# Mutating a nanobody against the phosphocarrier protein HPr

The starting design is a 121-residue nanobody modelled against HPr, a phosphocarrier protein from Lachnospiraceae.

Target sequence: MVSKKIVINNDLGIHLRPAGKLADAGMHYSCSIYLARNGKRVNGKSLLSILSLGIKKGYEVEIQCDGKDEQEALDAFVKILEDNG

Starting nanobody: QVQLQESGGGLVQPGGSLRLSCAASGRTFSSDEMSWFRQAPGKEREFVAVAGRGGTITFYADSVQGRFTVSRDDAKNTVYLQMNSLKPEDTAVYYCAILRFDSGGGARRYWGQGTQVTVSS

Residues are numbered sequentially along each chain, not by an antibody scheme. Every structure and every verdict on binding is a prediction from modelling, not a measurement.

The nanobody's framework residue F47 and CDR2 residues V50 and F59 cover a helical patch of target leucines: L16, L47, L48 and L51. Beside them, E33 of CDR1 hydrogen-bonds to the target's loop residue S46. In CDR3, L99, F101 and A107 lie across target M27, N43, K45 and S46, while the backbones of G104 and G105 hydrogen-bond to target strand residues S32 and N43. R109 forms a salt bridge with target D24.

Each design is made from, and compared with, the baseline: the best design up to that point.

## Design 1: E33->H

The mutation E33->H is predicted to impair binding. The glutamate hydrogen-bonds to target S46 and rests against L48, whereas the histidine variant cannot be placed reliably. A shorter, mostly neutral ring probably cannot stand in for the carboxylate.

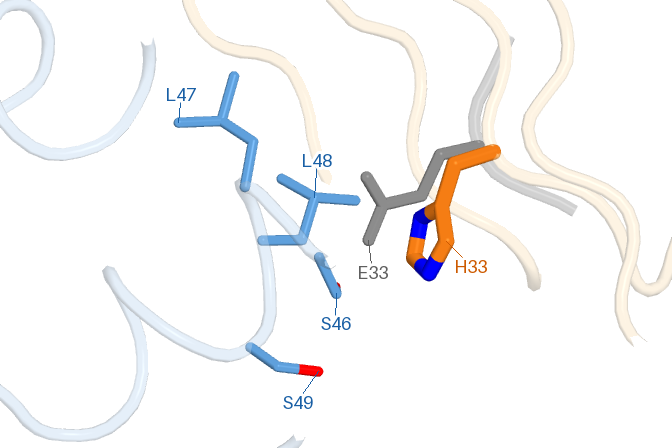
E33->H laid onto the earlier pose near target S46, L47 and L48, with the old side chain gray, the new one orange and target residues blue. Only one of the repeated predictions is pictured each time, with dashes for its possible hydrogen bonds; a bond that most other predictions lack is treated as absent in the text.

## Design 2: F59->L

With F59->L in CDR2, the nanobody is a poorer predicted binder. The phenyl ring lies against target L48 and L51, and with leucine the binding mode becomes uncertain. Hydrophobicity alone may not suffice without the ring's breadth.

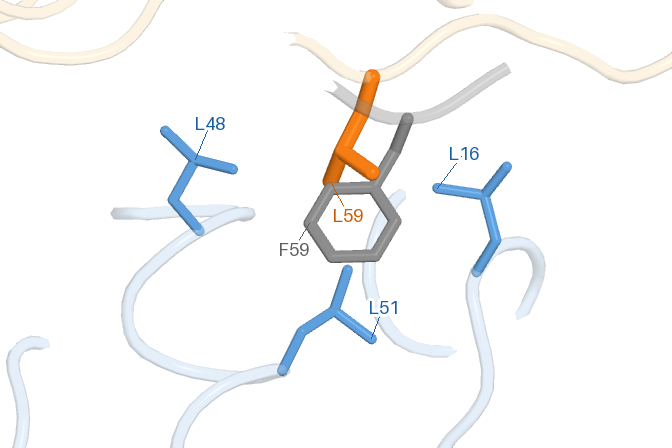
F59->L beside target L16, L48 and L51.

## Design 3: R109->I

R109->I, in CDR3, is expected to hurt. Arginine pairs its charge with target D24 and also leans on M27. Isoleucine cannot form that salt bridge, which may be why no dependable pose emerges.

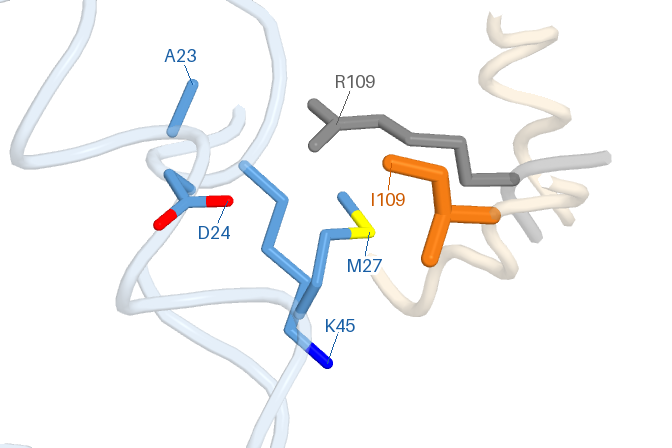
R109->I near target D24 and M27.

## Design 4: E33->S and L99->Q

Combining E33->S with L99->Q gives a poorer predicted binder, with no well-defined placement. Serine may be too short to reach target S46, and glutamine puts a polar group where leucine met target M27. Either mutation could be responsible.

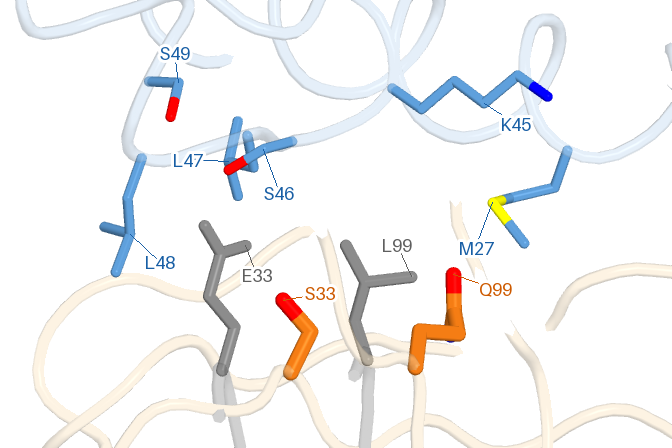
E33->S and L99->Q near target M27, S46 and L48.

## Design 5: E33->I

E33->I is predicted to impair binding. Isoleucine might suit the nearby target L48, but its side chain cannot hydrogen-bond to S46. The pose is again unresolved, suggesting that this position needs more than nonpolar contact.

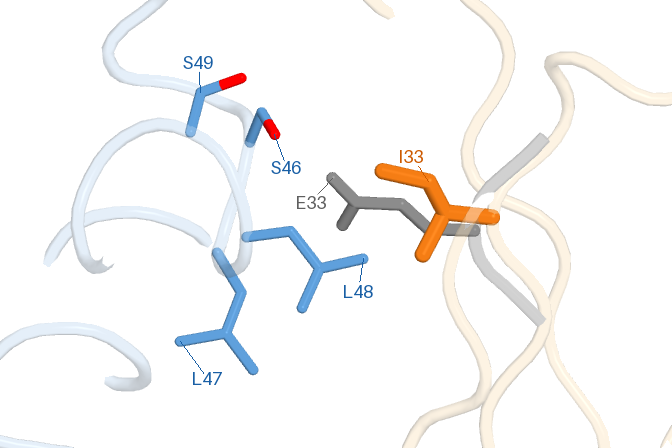
E33->I laid onto the earlier pose, by target S46, L47 and L48.

## Design 6: L99->A

Shortening a CDR3 side chain with L99->A is expected to help. Leucine presses against target M27, while alanine only grazes it. Nearby, the nanobody's F101 gains contact with target K45, although G105 loses its backbone hydrogen bond to N43. The smaller residue may let the loop settle more comfortably. This design becomes the baseline.

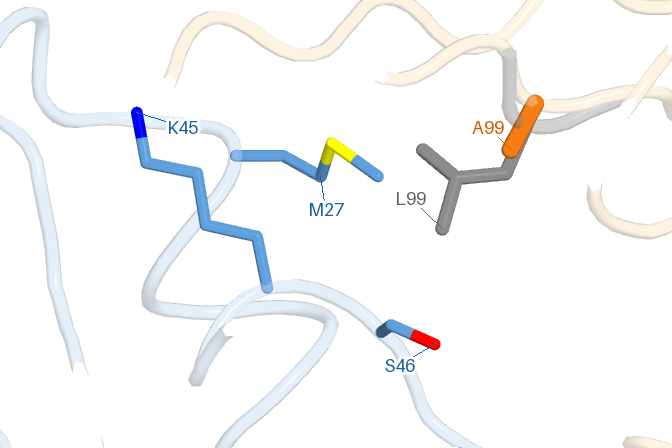
L99->A near target M27, K45 and S46.

## Design 7: G52->I

G52->I, in CDR2, leaves predicted binding essentially unchanged. Glycine hardly reaches target L48, whereas isoleucine meets both L47 and L48. The nanobody's R53 also gains target L48, and F59 gains G20. However, its E33, F47 and F59 lose contact with target L48, L47 and L51, respectively. Gains and losses appear to cancel, and the mutation is not kept.

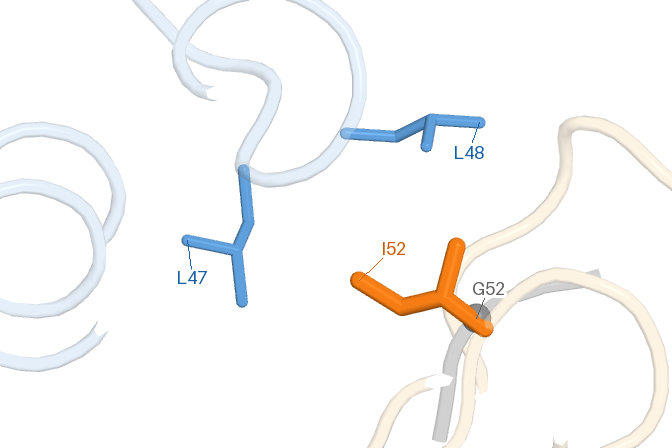
G52->I beside target L47 and L48, with the old binder laid onto the new pose.

## Design 8: E33->R

The charge reversal E33->R yields a far poorer predicted binder. In this baseline, glutamate hydrogen-bonds to target S46 and to the backbone of L47 and L48. A carboxylate is well suited to accepting bonds from backbone NH groups, while arginine is a bulky donor. That mismatch plausibly explains why the variant finds no convincing position.

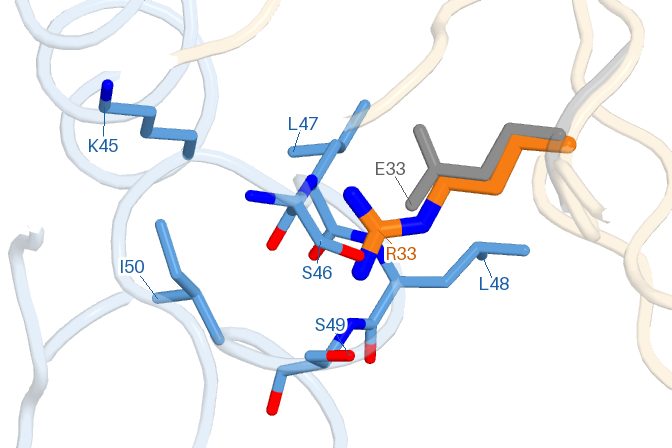
E33->R laid onto the earlier pose, near target S46, L47 and L48.

## Design 9: F59->G and A107->S

Together, F59->G and A107->S are expected to hurt. Glycine removes the ring that covers target L16, L48 and L51, and serine adds a hydroxyl where alanine touches target M27 and K45. The modelled placement is unreliable, and the two effects cannot be separated.

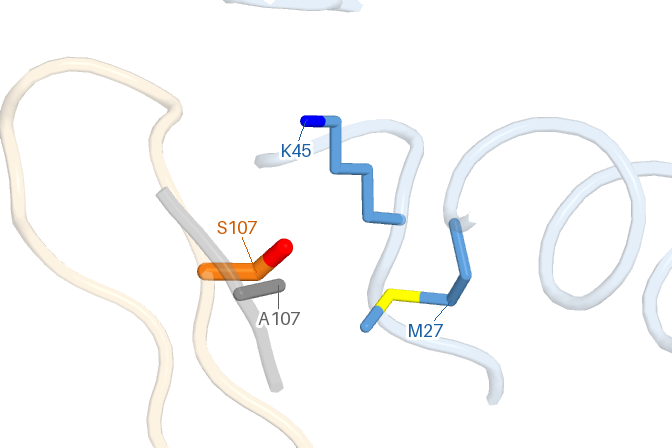
A107->S beside target M27 and K45.

## Design 10: G106->S

G106->S, in CDR3, makes little difference to predicted binding. The glycine has no consistent target contact, while the serine's backbone hydrogen-bonds to target N43. An added bond evidently need not bring a net gain, and the baseline stays.

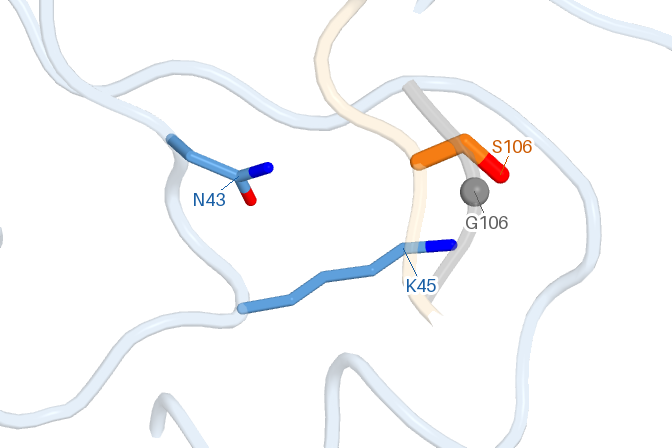
G106->S near target N43 and K45.

## Design 11: F59->N

F59->N is predicted to impair binding. Asparagine retains contact with target L16 but gives up L48 and L51, although the nanobody's I57 now reaches L48. As with leucine here, the smaller side chain seems to cover the patch less well, and an amide is also a poor match for nonpolar neighbours.

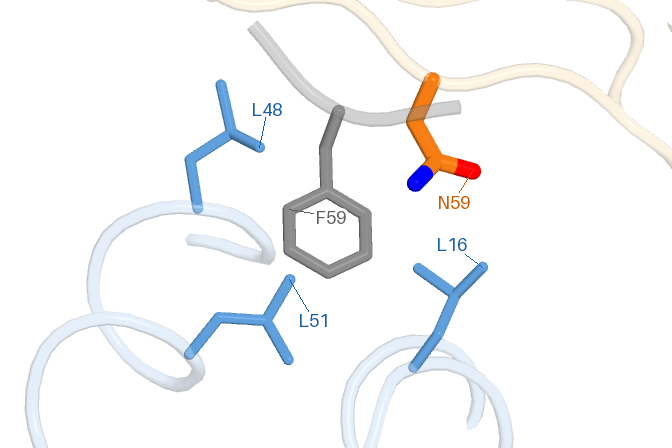
F59->N facing target L16, L48 and L51.

## Design 12: A51->S and F101->Y

The design carrying A51->S and F101->Y is a poorer predicted binder. In CDR2, alanine's faint contact with target L48 disappears. Tyrosine keeps target K45 and S46, reaches N43 and hydrogen-bonds to the K45 backbone, but leaves M27. The nanobody's E33 also sits less snugly against target S46. Lost packing may outweigh the new bond, though neither mutation is tested alone.

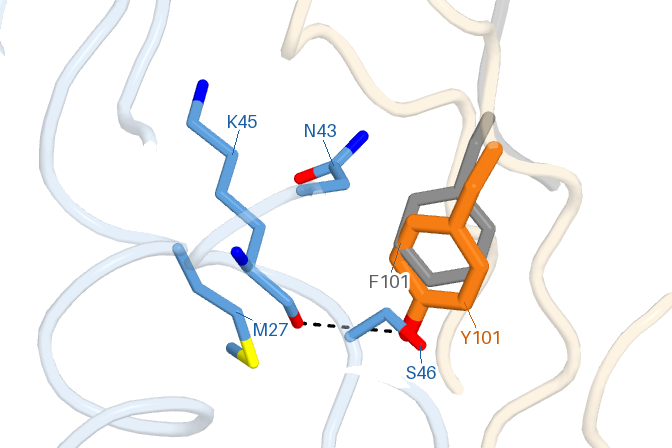
F101->Y among target M27, N43, K45 and S46.

## Design 13: T28->I and V50->W

Introducing T28->I and V50->W is predicted to improve binding. Position 28, in CDR1, has no lasting target contact before or after. Tryptophan extends position 50 from target L47 to both L47 and L48. Meanwhile, the nanobody's E33 gains target L47, its F47 loses L47, and its F59 loses L51. The G104 backbone switches its hydrogen bond from target S32 to N43.

Broader coverage of the leucines is a plausible cause, but the credit belongs to the pair. Both mutations enter the baseline.

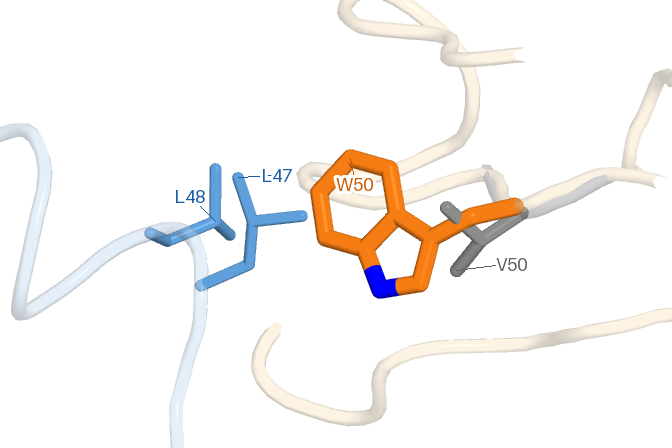
V50->W beside target L47 and L48, with the old binder laid onto the new pose.

## Design 14: S103->G

With S103->G, the nanobody is a better predicted binder. Neither residue makes a persistent contact with HPr, so contacts do not explain the result. Glycine may allow CDR3 a more favorable backbone shape. The mutation is carried forward.

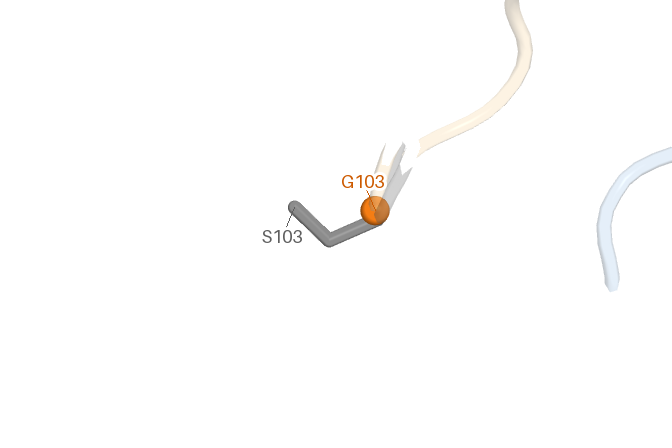
S103->G, with no target residue close enough to be drawn.

## Design 15: R109->I

On the current baseline, R109->I is expected to hurt severely. Arginine still pairs with target D24 and lies against M27, and replacing it again leaves the pose in doubt. The intervening mutations do not appear to have made the salt bridge dispensable.

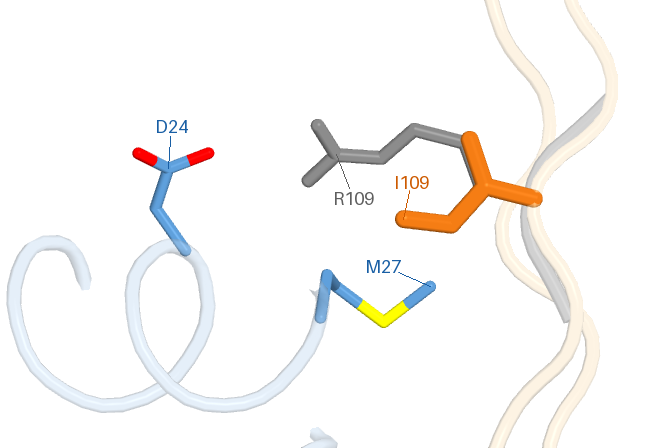
R109->I laid onto the earlier pose, beside target D24 and M27.

## Design 16: G52->I and I57->L

The CDR2 mutations G52->I and I57->L are predicted to improve binding. I52 rests on target L47 and L48, where glycine only brushed L48, while position 57 draws back to a light touch on L48. The nanobody's R53 gains target L48 as W50 loses it, F59 gains target L47, and framework F37 reaches target D24.

G52->I alone is neutral in Design 7, so L57 may be making room for it. The baseline has also changed since then, however, so the cause remains open. Both mutations are kept.

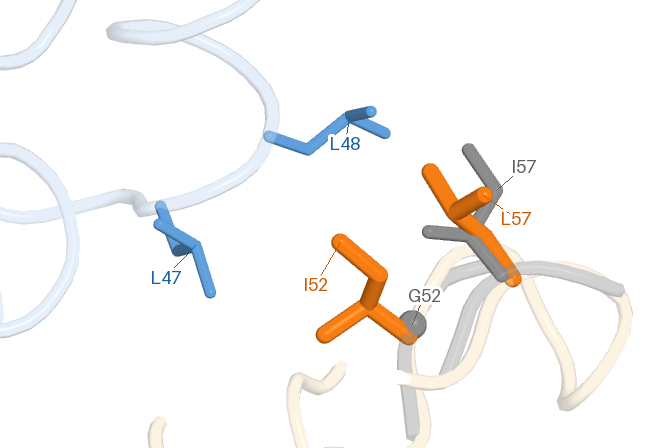
G52->I and I57->L beside target L47 and L48.

## The final design

Design 16 is the best overall, carrying T28->I, V50->W, G52->I, I57->L, L99->A and S103->G. It is a far better predicted binder than the starting nanobody, and its interface is modelled with confidence.

Final nanobody: QVQLQESGGGLVQPGGSLRLSCAASGRIFSSDEMSWFRQAPGKEREFVAWAIRGGTLTFYADSVQGRFTVSRDDAKNTVYLQMNSLKPEDTAVYYCAIARFDGGGGARRYWGQGTQVTVSS

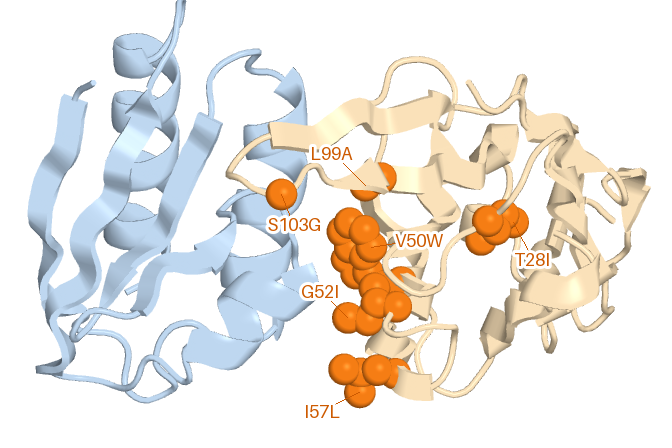
The final complex, with the target pale blue, the binder pale orange and side chains that differ from the start as orange spheres.

## What HPr wants from a binder

The predictions favor keeping two charged residues. The nanobody's E33 hydrogen-bonds to target S46 and the backbone of L47 and L48, and histidine, isoleucine and arginine are all expected to hurt there. Its R109 pairs with target D24, and isoleucine is a poor substitute in both backgrounds tested.

Over target L16, L47, L48 and L51, the models favor broad nonpolar coverage from CDR2. Position 59 prefers phenylalanine to smaller or polar residues. W50 and I52 join it in the best design, though each is adopted alongside another mutation.

In CDR3, the predictions favor small residues at positions 99 and 103, with F101 and A107 retained against target M27 and K45. In the final model, glycines 104 to 106 make backbone hydrogen bonds to target I33, Y34 and N43. Avoid trading nonpolar contact for polar groups merely to add a hydrogen bond, since an extra bond does not by itself secure better predicted binding.